Fitting a nanobody to a putative pterin-4-alpha-carbinolamine dehydratase

The binder covers a mostly helical surface on a putative pterin-4-alpha-carbinolamine dehydratase from Verrucomicrobiota. Acidic side chains lie among hydrophobic ones there, and the site extends onto a neighboring loop and strand.

Target sequence: MSELLDPSEREELSKRFPEWDIDERRMTRTFEFDDFMEGVDFVNLLADVAEKAGHHPDIDIRYRRVTAVLTTHDAGGLTESDAEMAQRINHLAG

Starting nanobody sequence: EVQLLESGGGLVQPGGSLRLSCAASGFPVDRYLMYWVRQAPGKGPEWVSTIRPLSGITYYADSVKGRFTISRDNSKNTLYLQMNSLRAEDTAVYYCAKKNWGVPASELEYRGQGTLVTVSS

All structures and binding changes here are computed predictions, not measurements. Residues are numbered sequentially along each chain, without an antibody scheme. Each variant makes substitutions in the reference, the best binder so far, which at first is the starting nanobody.

Problem 1. What is the expected binding outcome of Arg31Tyr with Arg52Lys?

Solution. Likely comparable to the reference, which is kept. In CDR1, Arg31 forms a salt bridge with target Asp48 but lies near the like charge of target Lys52. Tyr31 hydrogen-bonds to both and adds packing against target Leu92. In CDR2, the new lysine keeps Arg52's salt bridge to target Asp41 but loses its contacts with target Met37. Gains and losses may cancel.

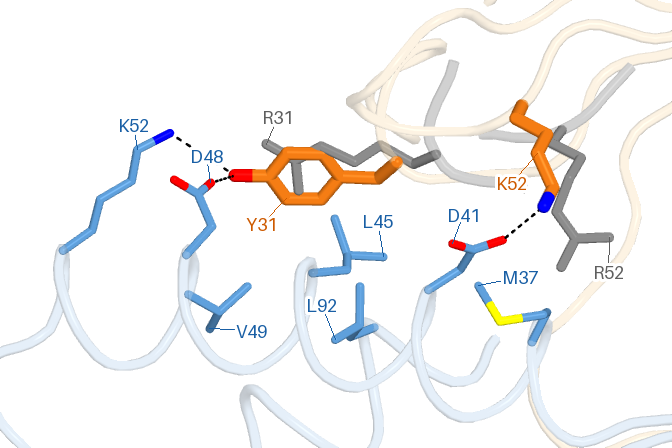
Arg31Tyr and Arg52Lys, with old side chains gray, new ones orange, and target residues including Met37, Asp41 and Asp48 blue. Each close-up shows one of several predicted models, with close polar atoms joined by dashes; some don't hold up in repeat predictions, and the text doesn't count them.

Problem 2. Does Lys99Thr with Gly102Arg raise, lower or preserve predicted binding?

Solution. It lowers predicted binding, so the reference stands. In CDR3, Lys99 pairs with target Asp34 and Glu38, while Gly102 only grazes the target. The variant cannot be placed reliably, but a short, neutral threonine presumably sacrifices those salt bridges.

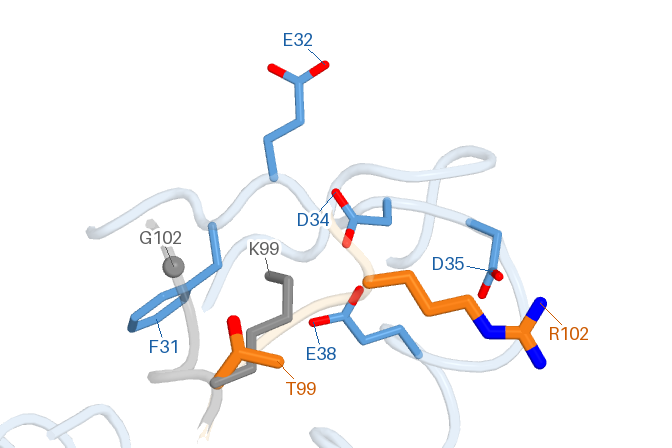
Lys99Thr and Gly102Arg, laid onto the reference pose near target Glu32, Asp34 and Glu38.

Problem 3. Is the Arg52Lys, Trp101Ala, Ser106Lys variant expected to bind less well than the reference?

Solution. Yes, it is predicted to bind less well and is dropped. Trp101 in CDR3 lies against target Phe33, Phe42, Leu45 and their neighbors, whereas Ser106 has no lasting contact. No dependable pose emerges. Losing the large indole ring is a plausible cause, though it is not tested alone.

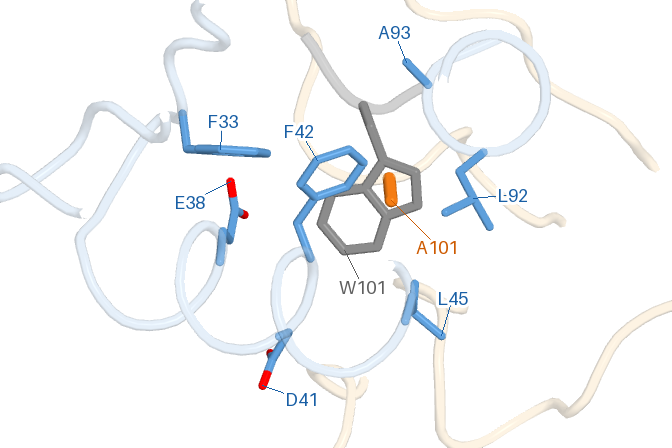
Trp101Ala beside target Phe33, Phe42 and Leu45.

Problem 4. What happens to binding when the binder carries Leu54Arg and Lys99Tyr?

Solution. Predicted binding deteriorates, and neither substitution is kept. Leu54 in CDR2 rests on target Leu45, a hydrophobic partner that may suit arginine poorly. Tyrosine also lacks the charge that Lys99 offers target Asp34 and Glu38. The new contacts are uncertain.

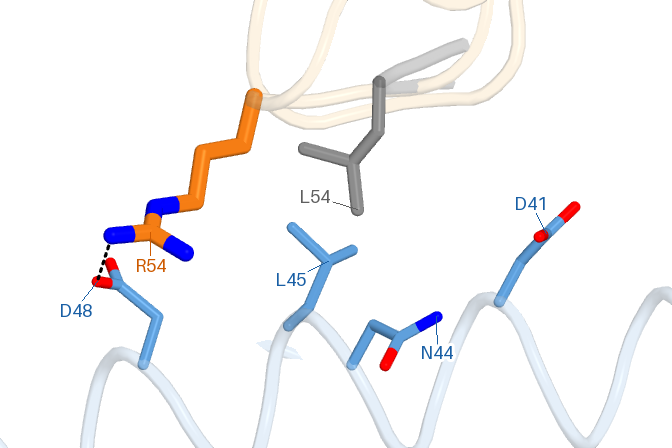
Leu54Arg near target Asp41, Asn44, Leu45 and Asp48.

Problem 5. What binding outcome is expected from Arg52Tyr, Leu54Asn and Ala105Thr?

Solution. Binding is expected to be impaired, leaving the reference unchanged. Tyrosine cannot reproduce Arg52's salt bridge to target Asp41, and asparagine puts a polar group where Leu54 meets target Leu45. Ala105 only brushes target Asp34. Without a reliable pose, the CDR2 changes are merely the likelier causes.

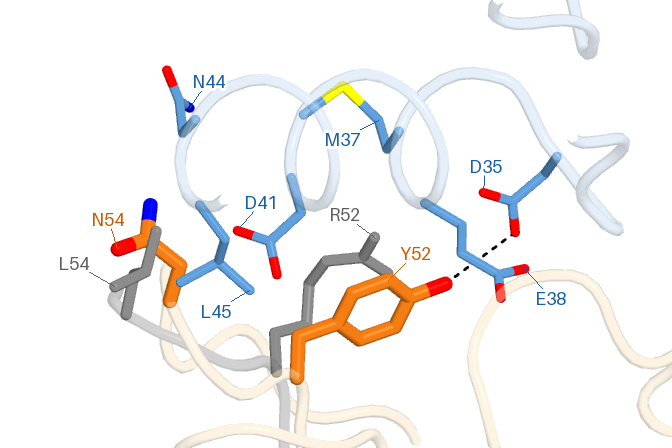
Arg52Tyr and Leu54Asn with target Met37, Asp41 and Leu45.

Problem 6. Do Arg52Trp, Pro53His and Leu54Val raise, lower or preserve binding?

Solution. They lower modelled binding and are discarded. The original CDR2 residues touch target Met37, Asp41 and Leu45. The variant's placement is unresolved, but it loses arginine's charge and proline's backbone restraint, either of which could matter.

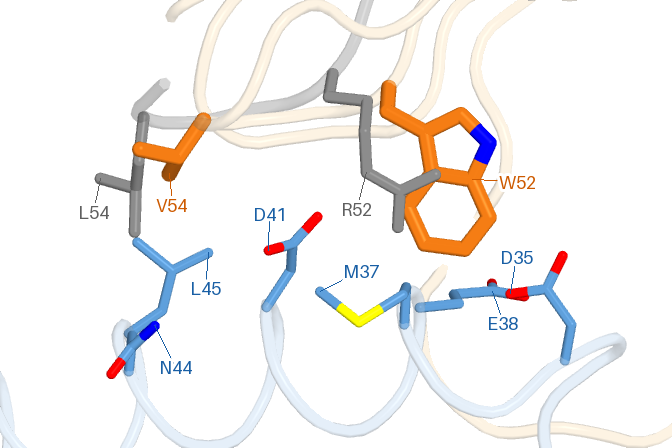
Arg52Trp and Leu54Val near target Met37, Asp41 and Leu45.

Problem 7. Is the Leu33Phe, Leu54Phe variant predicted to bind less well than the reference?

Solution. Yes, weaker binding is predicted, and the reference remains. Leu33 in CDR1 contacts target Glu38, and Leu54 contacts target Leu45. Phenylalanine is also hydrophobic, but its broader ring may fit poorly at either site. There is no trustworthy pose to check this.

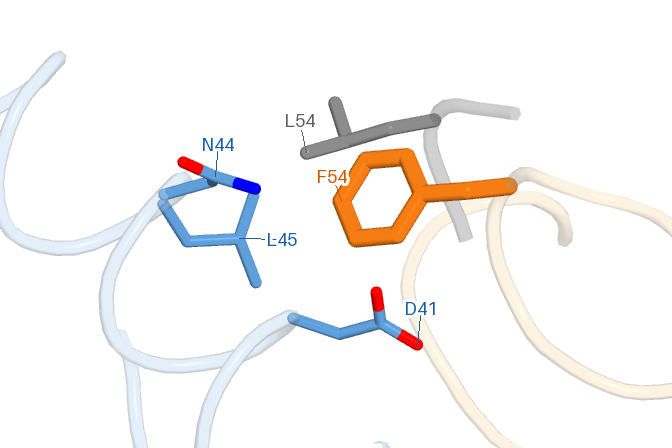
Leu54Phe beside target Asp41, Asn44 and Leu45.

Problem 8. What happens to binding with Arg52Met, Lys99Ile and Gly102Tyr?

Solution. Computed binding deteriorates, so the variant is set aside. Hydrophobic side chains replace the positive charges facing target Asp34, Glu38 and Asp41, and a ring replaces tiny Gly102. The new arrangement is unclear, but leaving those acids unpaired is probably costly.

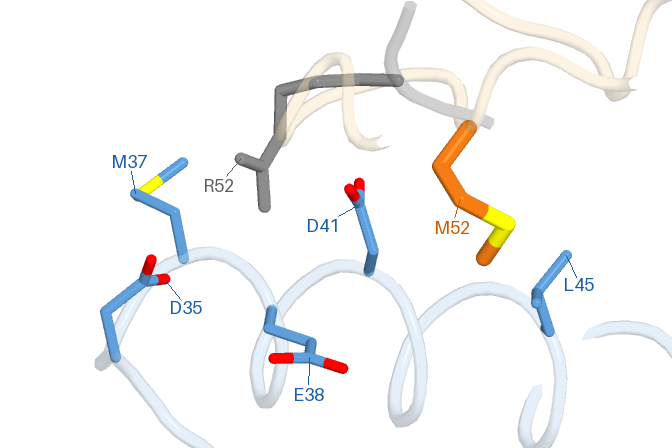
Arg52Met with target Met37, Glu38 and Asp41.

Problem 9. How are Arg31Leu, Trp101Met and Gly102Leu expected to affect binding?

Solution. The prediction is impaired binding, and none is retained. Leucine cannot keep Arg31's salt bridge to target Asp48, flexible methionine may replace Trp101's flat surface poorly, and Leu102 may crowd CDR3. No settled pose distinguishes these explanations.

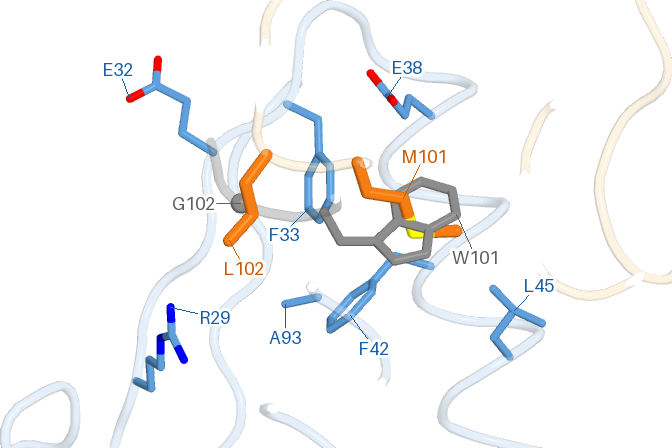
Trp101Met and Gly102Leu near target Glu32, Phe33, Phe42 and Leu45.

Problem 10. Does Arg31Tyr with Val103Pro raise, lower or preserve binding?

Solution. It raises predicted binding, and this variant becomes the reference. Tyr31 still lies against target Leu45, adds target Leu92, and trades the salt bridge with target Asp48 for a hydrogen bond. The like charge near target Lys52 disappears. Pro103 meets target Glu32, whereas valine has no consistent partner. Together these changes apparently outweigh lost contacts, including hydrogen bonds to the backbone of target Leu92 and Ala93.

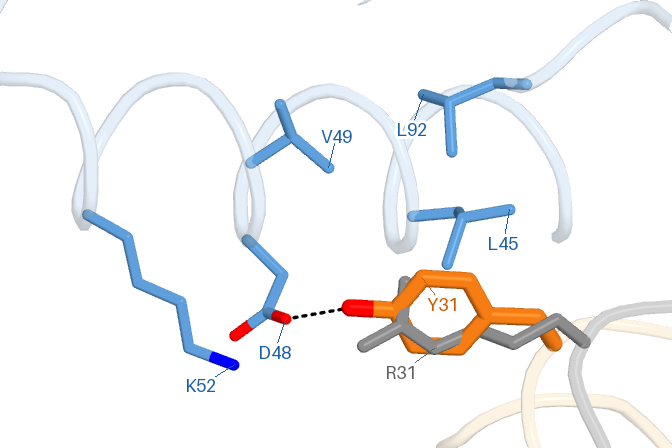
Arg31Tyr among target Leu45, Asp48, Lys52 and Leu92.

Problem 11. Is the Pro53Val, Pro104Ala variant expected to bind less well than the reference?

Solution. Yes, its computed binding is weaker, so both prolines stay. Pro53 touches target Asp41 in the starting design, while Pro104 has no stable contact. The variant has no clear pose, and contacts explain little. Removing prolines may loosen the loops.

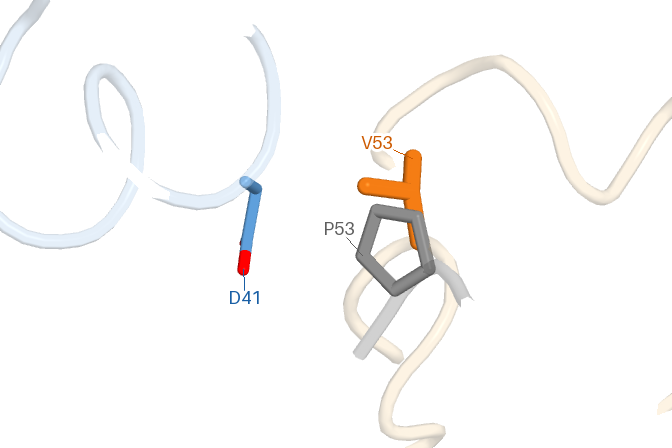
Pro53Val beside target Asp41.

Problem 12. What happens to binding when the binder carries Tyr31His and Arg52Tyr?

Solution. Binding is predicted to deteriorate, and the reference holds. The smaller histidine may not span target Leu45, Asp48 and Leu92 as Tyr31 does, and binder position 52 again loses its charge opposite target Asp41. The resulting geometry is undetermined.

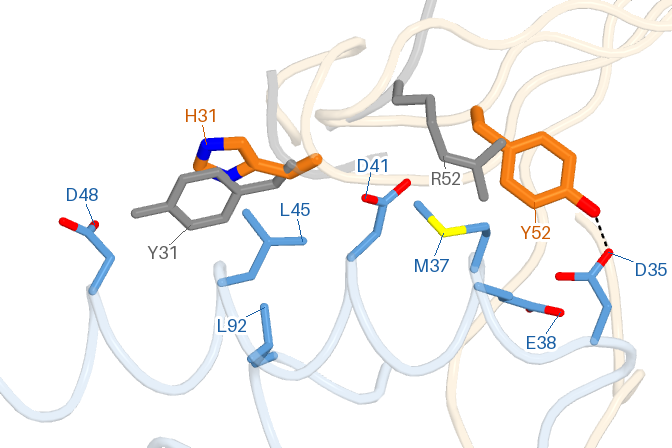
Tyr31His and Arg52Tyr with target Asp41, Leu45, Asp48 and Leu92.

Problem 13. What is the expected outcome of Tyr31Lys, Gly102Tyr and Pro103His?

Solution. Modelled binding is impaired, and the variant is dropped. Lys31 gives up the aromatic ring and may restore repulsion with target Lys52. The other substitutions add bulk where Gly102 and Pro103 approach target Glu32. With no convincing pose, the cause remains open.

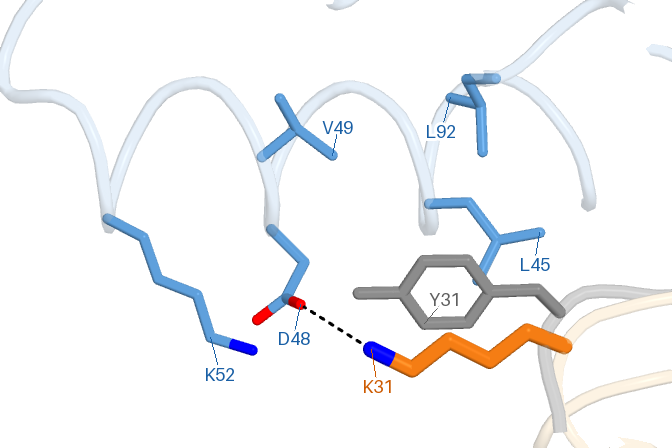
Tyr31Lys near target Leu45, Asp48, Lys52 and Leu92.

Problem 14. Do Leu33Tyr, Pro103Ala and Ala105Arg raise, lower or preserve binding?

Solution. They raise predicted binding greatly, and all enter the new reference. Neither Leu33 nor Ala105 has a persistent contact in the previous one. Tyr33 now lies against target Asp41 and hydrogen-bonds to it. Arg105 forms salt bridges with target Asp34 and Asp35, and its backbone hydrogen-bonds to the former. Ala103 gives up the packing against target Glu32, while binder Tyr31 and Tyr32 gain hydrogen bonds. Better pairing with the acids plausibly drives the gain, but no substitution is isolated.

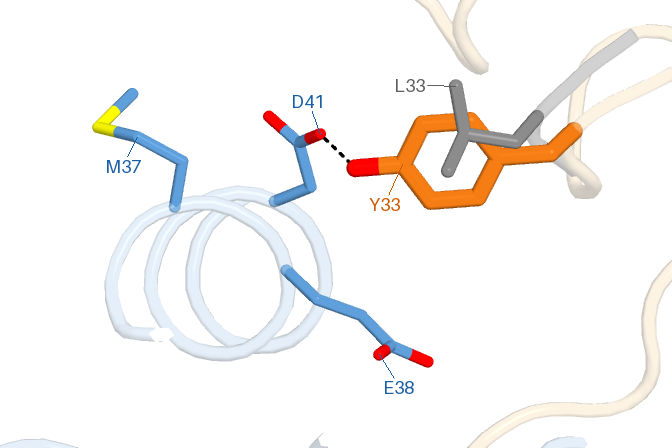
Leu33Tyr beside target Met37, Glu38 and Asp41.

Problem 15. Is the Tyr33Leu, Trp101Phe variant predicted to bind less well than the reference?

Solution. Yes, predicted binding falls, so Tyr33 and Trp101 stay. Leu33 has no hydroxyl and scarcely reaches target Asp41, and Tyr31 loses its hydrogen bond to target Lys52. Phe101 touches the same target residues as tryptophan. This points toward position 33, although the smaller ring at 101 may contribute.

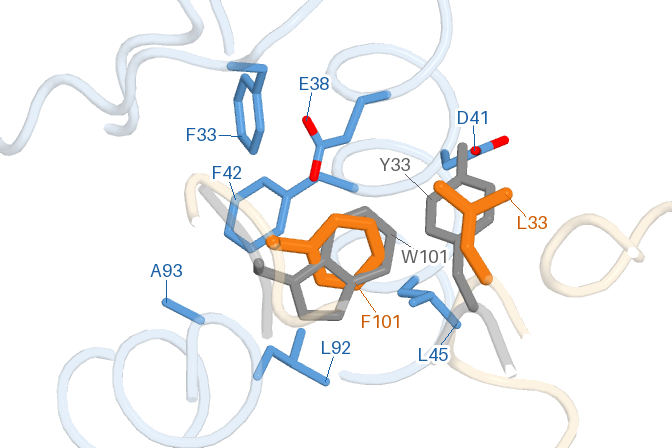
Tyr33Leu and Trp101Phe with target Phe33, Asp41, Phe42 and Leu45.

Problem 16. What happens to binding with Arg105Pro, Glu107Ser and Glu109Asp?

Solution. Predicted binding improves, and the variant becomes the reference. Pro105 rests against target Asp34 but loses arginine's salt bridges and backbone hydrogen bond. Binder positions 107 and 109 make no regular contact before or after. The contacts do not explain the gain. Proline may stiffen CDR3, and removing Glu107's charge may ease repulsion from the acidic surface.

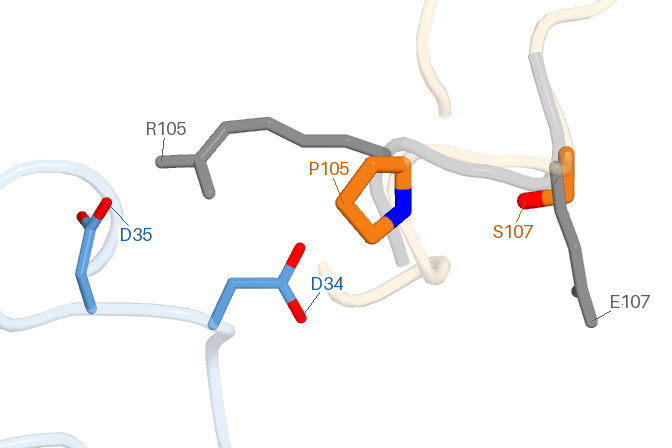
Arg105Pro and Glu107Ser, shown with target Asp34 and Asp35.

This last variant is the best overall, carrying Arg31Tyr, Leu33Tyr, Val103Ala, Ala105Pro, Glu107Ser and Glu109Asp relative to the start. It is predicted to bind far better than the starting nanobody, with moderate confidence in the modelled interface.

Final sequence: EVQLLESGGGLVQPGGSLRLSCAASGFPVDYYYMYWVRQAPGKGPEWVSTIRPLSGITYYADSVKGRFTISRDNSKNTLYLQMNSLRAEDTAVYYCAKKNWGAPPSSLDYRGQGTLVTVSS

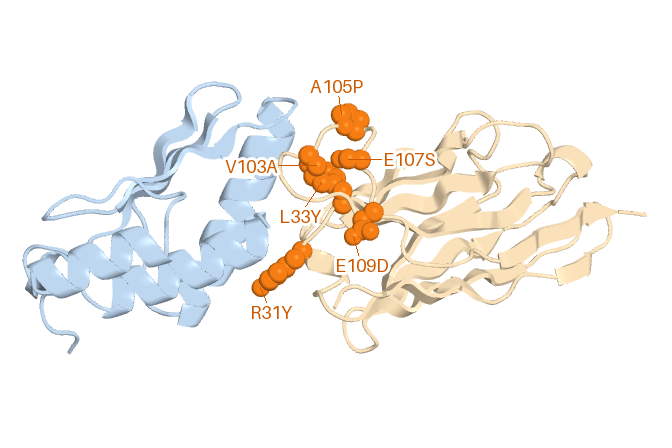
The final complex, with the target pale blue, the binder pale orange, and side chains that differ from the start as orange spheres.

The predictions favor aromatic packing combined with polar partners for the target's acids. In CDR1, Tyr31 covers target Leu45, Val49 and Leu92 while hydrogen-bonding to target Asp48 and Lys52. Tyr32 hydrogen-bonds to the backbone of target Leu92, and Tyr33 to target Asp41. In CDR3, the large ring of Trp101 lies against target Phe33, Phe42 and Leu45. Positive side chains at binder positions 52 and 99 pair with target Asp41 and Glu38, respectively, whereas position 105 can meet target Asp34 with either arginine or proline.

The predictions also favor keeping binder Pro53, Leu54 and Gly102, whose backbone hydrogen-bonds to target Glu38. They disfavor neutral residues at 52 or 99, smaller ones at 101, and bulk at 102. Because every variant combines substitutions, these preferences are inferred from patterns across variants.